# Design review: a helical minibinder against a Pseudomonas Ig-like domain

The binder covered a face of a bacterial Ig-like domain-containing protein from an unclassified Pseudomonas. Strands formed the middle of this surface, with exposed isoleucine and leucine among threonines and glutamines, and polar loops ran around the edge. The 93-residue minibinder laid its first two helices across it.

Target sequence: MSTPIVDKPEIILPTEGAEESLRPTFIGTAIIGGKVTVALHDGTVLGSVDVMSSGQWQVPSLSSWEKGKYKVKARQNVGGVDSEWTELRTFTVVG

Starting binder: QEEEEEEEEERAFRQNMQNALESLREADDEKARELELANAFQRMYTLYLLNYKAASPNRRERIYRRYRRLFARMARELGAEEFLERYLKKMEQ

Structure prediction before any mutation:
């Protein structure tokens, strides 16, 4: 008997190594019906959102970020099953 | 149906606009303003491409028309009409 596996979501923006203004928005694709969670590399949750009927998701920033280099990852939950985390996505907030 | 999709697009648009306006309010100089505008338009263009490329041929025209209107609204509301023509050209293939 095998356990269901849920594919990882995709992070599309920011692109790897991108320069971002003070309020980055995370955009990507995932399984319709899923819920995507975006977190910093250390696991700090930045937001969770339902996947739109188009298969897209976006997680806006609630406040301005301090300038600096950041690494984020995402995972999705479909039907109560969590996917693995994506690889880390690096970007820099430059203002 | 497309009605639900359009409602989701409008909500995503408003969320993106609010985020951009807050960031612009905090921009210290013209270069910071230009970066925020470039990021805001890139986000909208990314959403457009993802929707357009995933759609069947008969839905692509409706997606194109909807996003043309959203780009025009964004350019007007952000005071960034100089970006509008650039992105309308990018949308035309």

Every structure and binding outcome here was computed, and none was measured. Each variant was compared with its parent, the best design up to that point.

## The strands and neighboring loops

The first variant changed asparagine 19 to glutamine and glutamate 26 to histidine, both in helix 1, and the predicted consequence was greatly weakened binding. Gln19 left the target's Arg23 and Thr25 for Pro60 and the Ser61 backbone. His26 gave up glutamate's salt bridge to target Arg23 and hydrogen bond to Ser64. The two mutations' effects could not be separated.

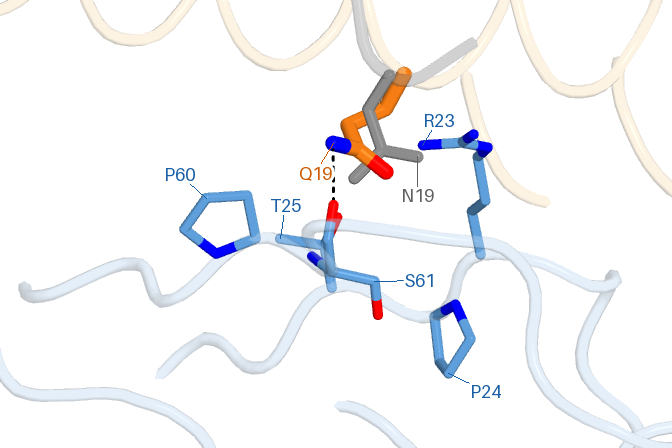
Asparagine 19 to glutamine, with the old side chain gray, the new one orange and target residues, including Arg23, Thr25, Pro60 and Ser61, blue. Each close-up shows one of several predicted models, with close polar atoms joined by dashes; some don't hold up in repeat predictions, and the text doesn't count them.

Next to the parent, a helix 2 variant with leucine 47 to phenylalanine and leucine 50 to glutamine was predicted to bind far worse. The leucines had covered the target's Ile27, Thr29 and Gln56. No reliable binding arrangement emerged, so neither mutation could be singled out.

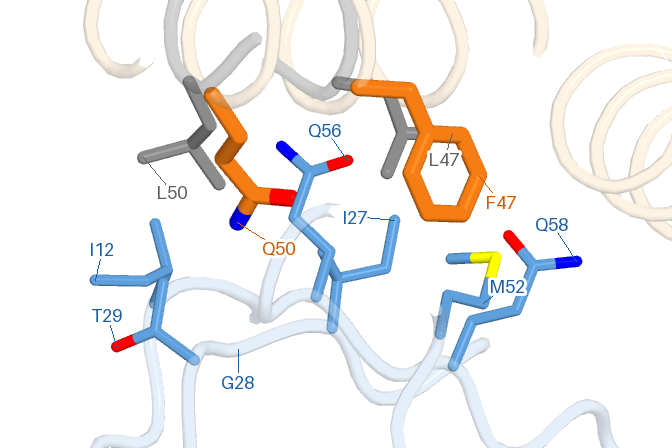
Leucine 47 to phenylalanine and leucine 50 to glutamine, overlaid on the parent's pose near target Ile27, Thr29 and Gln56.

Following glutamate 36 to glutamine in helix 2, predicted binding was sharply reduced. Gln36 kept the hydrogen bond to target Ser21 and also reached the Gly95 backbone. Those contacts did not explain the loss, though the missing negative charge may have mattered.

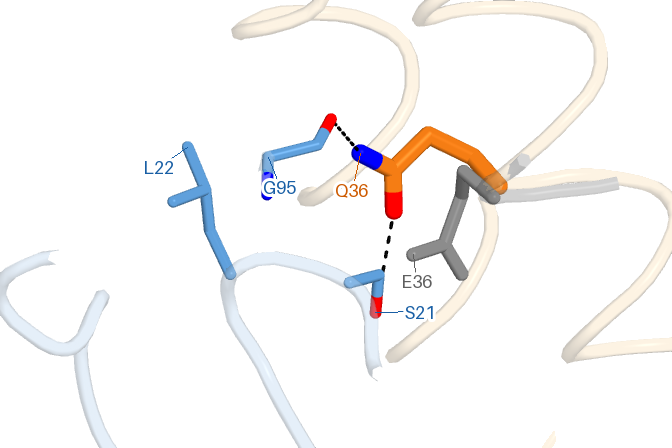
Glutamate 36 to glutamine beside target Ser21, Leu22 and Gly95.

Mutating leucine 50 to tyrosine was expected to make binding weaker. The ring retained the target's Thr29 and Gln56 and reached Ile12, but the binder's Asn51 lost its hydrogen bond to Gln56. The extra bulk may have disturbed its neighbor.

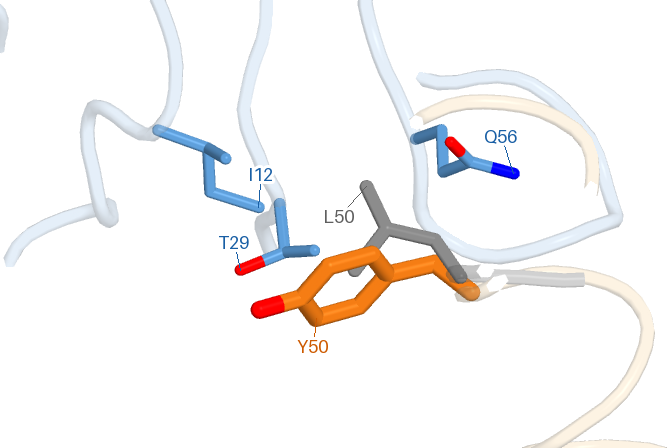
Leucine 50 to tyrosine among target Ile12, Thr29 and Gln56.

Changing the adjacent asparagine 51 to leucine roughly preserved predicted binding. Leu51 could not hydrogen-bond to target Gln56 through its side chain and only grazed it, while the binder's Leu47 settled against it. That hydrogen bond thus seemed dispensable, and its loss alone was an unlikely explanation for the Tyr50 result.

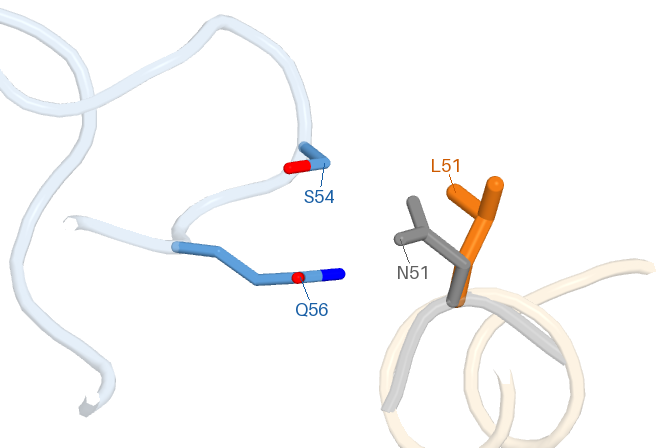
Asparagine 51 to leucine near target Ser54 and Gln56.

With asparagine 19 to glutamate and, in helix 2, arginine 43 to tyrosine, the modelled binder fared far worse than the parent. Asn19 had hydrogen-bonded to target Thr25, and Arg43 had stretched across Leu13, Thr25 and Ile27. The variant had no dependable placement from which to read new contacts.

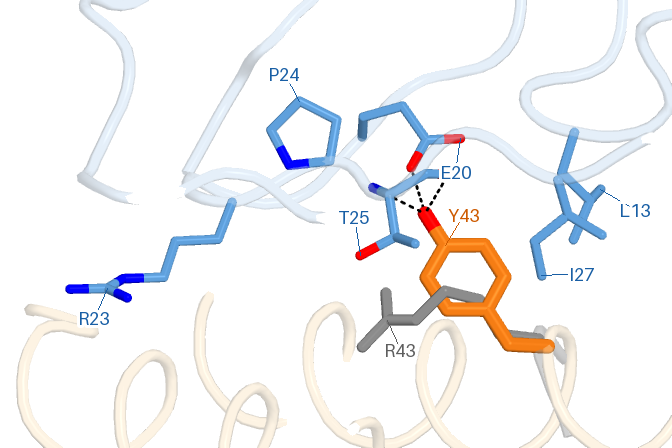
Arginine 43 to tyrosine, with target Leu13, Thr25 and Ile27.

## The loop rim and the start of helix 1

Following glutamate 22 to leucine in helix 1, predicted binding was enhanced. Both side chains rested against target Arg23, and the glutamate had formed no salt bridge there. Leucine probably suited the hydrocarbon stem of the arginine better. This variant became the parent.

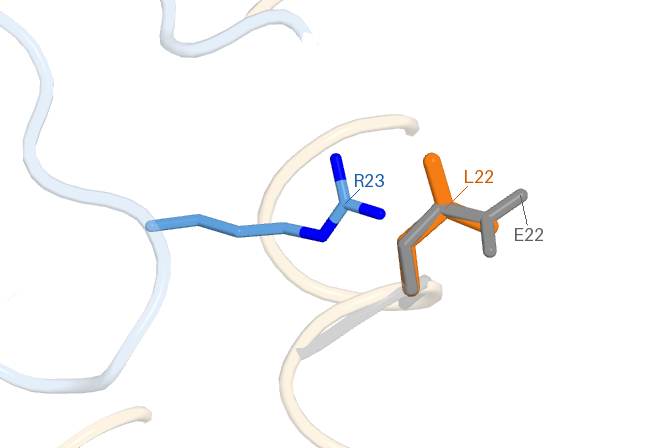
Glutamate 22 to leucine against target Arg23.

Adding alanine 32 to histidine in helix 2 was expected to make binding much weaker. Alanine had only brushed target Gly95, whereas histidine pressed against it. The binder's Asn19 traded Thr25 for the Arg23 backbone, and its Ser23 lost contact with Arg23, suggesting that the ring displaced the binder.

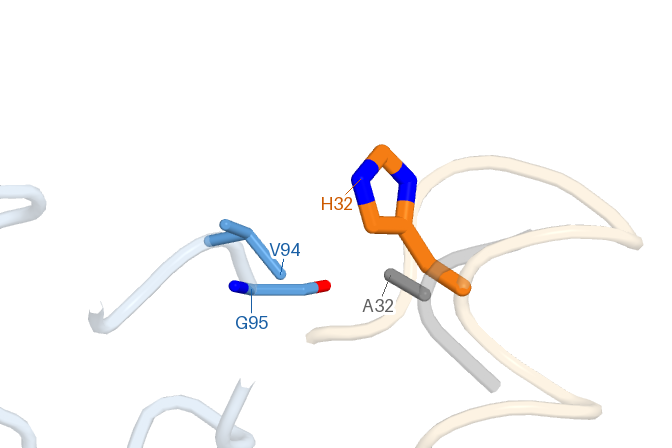
Alanine 32 to histidine beside target Val94 and Gly95.

Glutamate 7 to arginine, early in helix 1, largely preserved computed binding. Neither side chain made lasting contact with the target, which probably explained why a charge reversal was tolerated.

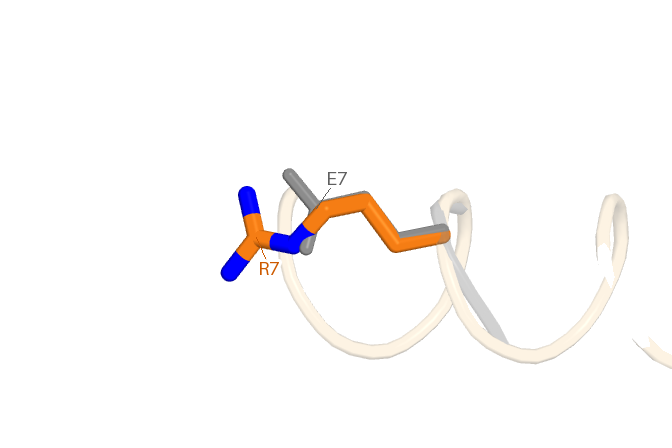
Glutamate 7 to arginine, with no target residue near enough to draw.

## Along helix 2

The variant combining leucine 35 to arginine with leucine 47 to asparagine was predicted to bind about as well as the parent. Arg35 abandoned the target's Glu20 and Ser21 for Val94 and the Gly95 backbone. Asn47 gave up Ile27, kept its backbone hydrogen bond to Gln56, and added side-chain hydrogen bonds to Gln56 and Gln58. The even result could have hidden opposing effects, and Leu22 remained the only mutation carried forward.

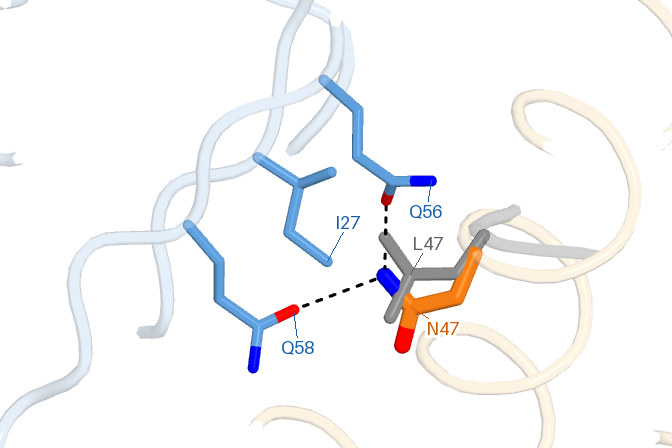
Leucine 47 to asparagine near target Ile27, Gln56 and Gln58.

Following leucine 35 to asparagine together with arginine 43 to histidine, predicted binding was greatly reduced. Asn35 only skimmed the target's Glu20 and Ser21. His43 kept Thr25 and Ile27 and hydrogen-bonded to Gln58, but both it and the binder's Gln42 were now off Leu13. Either mutation could have cost useful nonpolar contact.

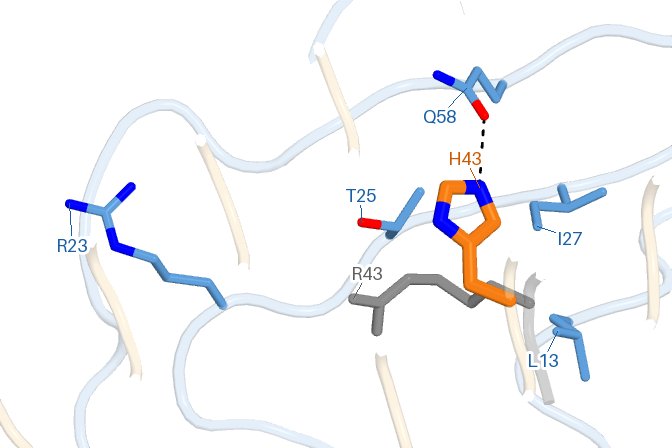
Arginine 43 to histidine, with target Leu13, Thr25, Ile27 and Gln58.

Mutating asparagine 39 to histidine was expected to make binding much weaker. Asparagine had hydrogen-bonded to target Glu20, while histidine leaned on Glu20 and Ser21 and bonded to the backbone of Glu19 and Ser21. Farther along, the binder's Arg43 lost Leu13 and its Leu47 lost the bond to Gln56, so the local gains apparently came at the expense of the overall fit.

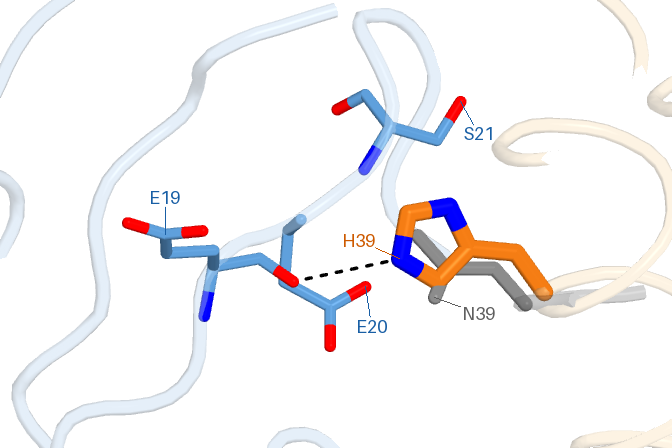
Asparagine 39 to histidine against target Glu19, Glu20 and Ser21.

The predicted consequence of glutamate 36 to arginine was severely weakened binding. Arg36 still touched target Ser21 but hydrogen-bonded to the Gly95 backbone instead. Glutamine had kept the Ser21 bond and also fared badly, so the common factor appeared to be loss of the carboxylate.

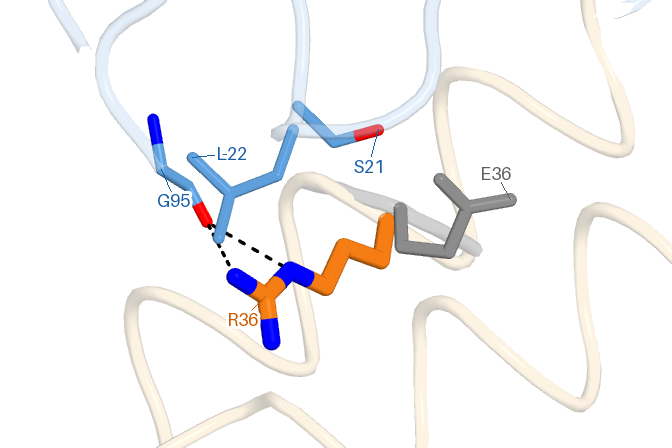
Glutamate 36 to arginine beside target Ser21, Leu22 and Gly95.

## The ends of the interface

Next to the parent, the glutamate 5 to arginine variant was modelled to bind about equally well. At this tip of helix 1, both side chains only brushed the target's Ser53 loop, probably too lightly for charge to matter.

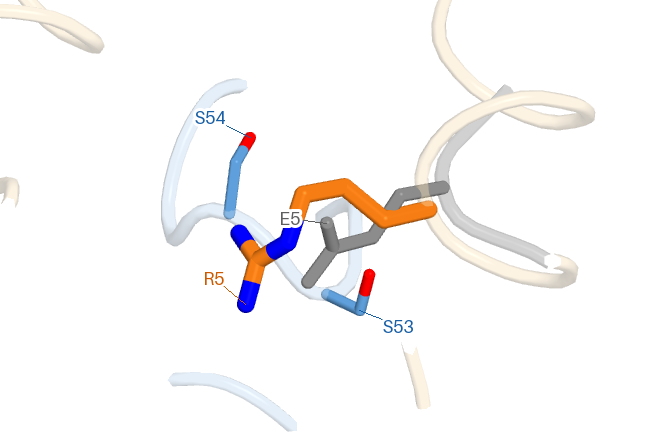
Glutamate 5 to arginine near target Ser53 and Ser54.

Following leucine 35 to arginine on its own, predicted binding was sharply reduced. Arg35 again left the target's Glu20 and Ser21 for Val94 and Gly95, and the binder's Gln42 lost Leu13. Since the same mutation had been roughly neutral alongside Asn47, the asparagine had evidently compensated for it.

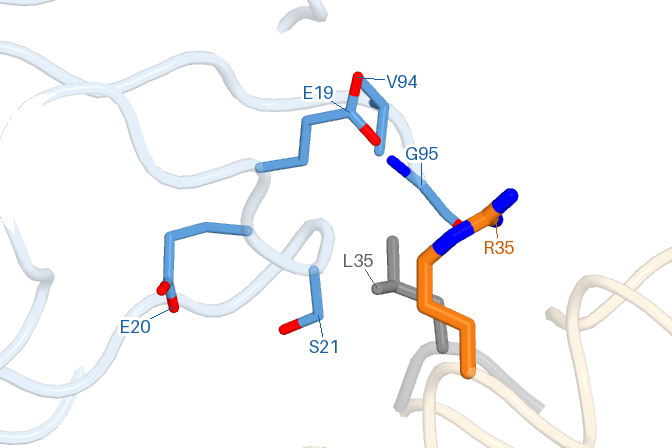
Leucine 35 to arginine, with target Glu20, Ser21, Val94 and Gly95.

## Across both helices

Adding asparagine 19 to glutamine and leucine 47 to asparagine was expected to make binding tighter. Gln19 again moved from the target's Arg23 and Thr25 to Pro60 and the Ser61 backbone. Asn47 exchanged contact with Ile27 for hydrogen bonds to Gln56 and Gln58, whose amides complemented its own. The binder's Glu26 lost its salt bridge to Arg23, which therefore seemed inessential. The earlier compensation pointed to Asn47 as helpful, but Gln19 was never tested alone. Both mutations were carried into the new parent.

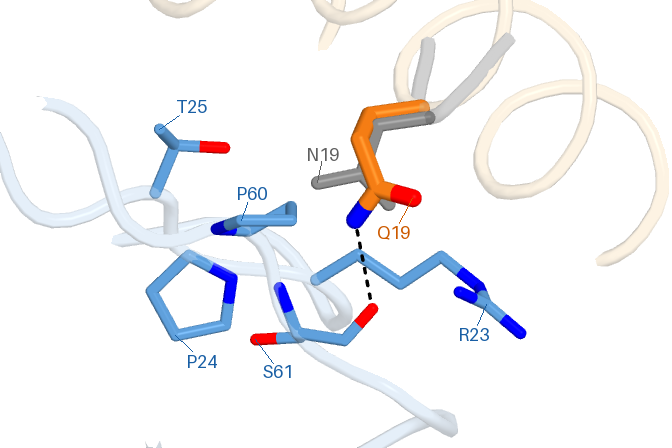
Asparagine 19 to glutamine, with target Arg23, Thr25, Pro60 and Ser61.

The predicted consequence of asparagine 39 to glutamine was weakened binding. Gln39 kept asparagine's contacts with target Glu20 and the Ser21 backbone and added hydrogen bonds along that loop, but the binder's Leu35 lost Glu20. As with histidine, a larger side chain seemed to fit less well despite its extra bonds.

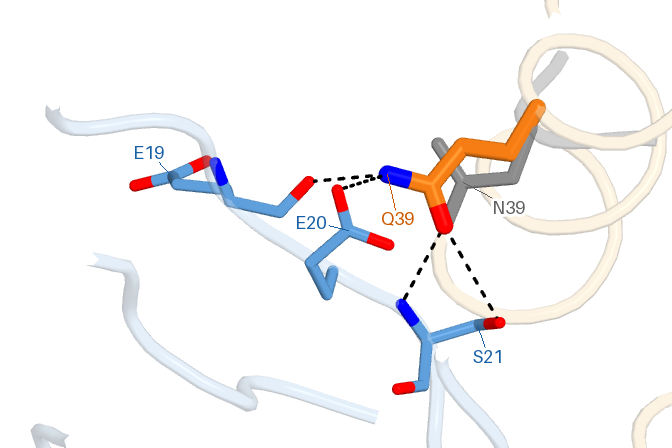
Asparagine 39 to glutamine against target Glu19, Glu20 and Ser21.

Next to the parent, the arginine 43 to glutamine variant was predicted to bind far worse. Gln43 stayed on the target's Thr25 and Ile27, even hydrogen-bonding to Thr25, but fell short of Leu13. The binder's Leu35 and Asn39 also came away from Glu20. Arginine's reach, its charge or both probably mattered.

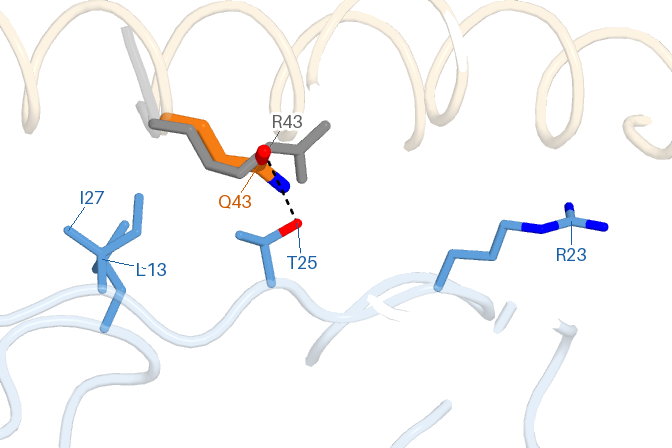
Arginine 43 to glutamine, with target Leu13, Thr25 and Ile27.

Following leucine 22 to alanine, computed binding was greatly reduced. Alanine still touched target Arg23, but the binder's Leu35 and Asn39 lost contacts with Glu20, and Asn39 its bond to Ser21. Together with the glutamate result, this suggested that the position needed both bulk and nonpolar character.

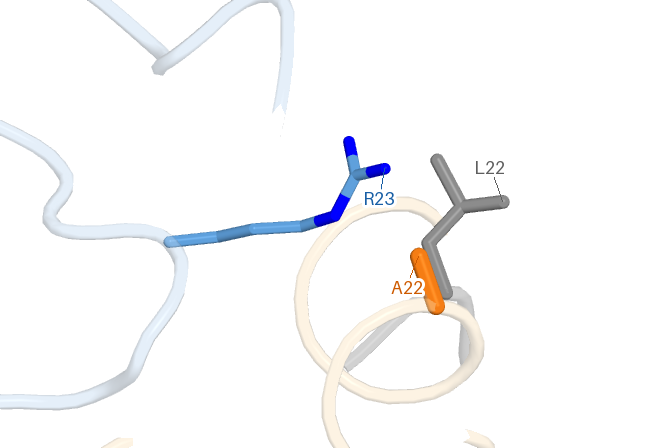
Leucine 22 to alanine beside target Arg23.

## What this surface wants

The best design carried asparagine 19 to glutamine, glutamate 22 to leucine and leucine 47 to asparagine. It was predicted to bind far better than the starting binder, with a confidently modelled interface.

Final binder: QEEEEEEEEERAFRQNMQQALLSLREADDEKARELELANAFQRMYTNYLLNYKAASPNRRERIYRRYRRLFARMARELGAEEFLERYLKKMEQ

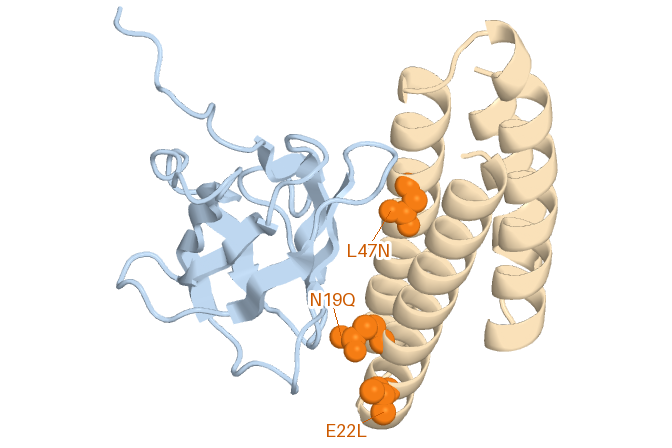
The final complex, with the target pale blue, the binder pale orange and the mutated side chains as orange spheres.

Over the target's strands, the predictions favored the binder's long Arg43 spanning Leu13, Thr25 and Ile27, a small amide at 47 facing Gln56 and Gln58, and leucine rather than tyrosine at 50 against Thr29. Gln19 by target Pro60 was supported only in combination with Asn47.

At the rim, they favored a sizeable aliphatic residue at binder position 22 against target Arg23. Along the target's Glu20 and Ser21, they preferred leucine at 35, glutamate at 36 and the compact asparagine at 39, with alanine at 32 beside Gly95. Binder positions 5, 7 and 51 tolerated the mutations tried.

The predictions argued against shortening binder residues 22 or 43, enlarging 32, 39 or 50, and removing the charge at 36. Reaching for target Gly95 never improved predicted binding, and extra hydrogen bonds were a poor guide when contacts elsewhere slipped.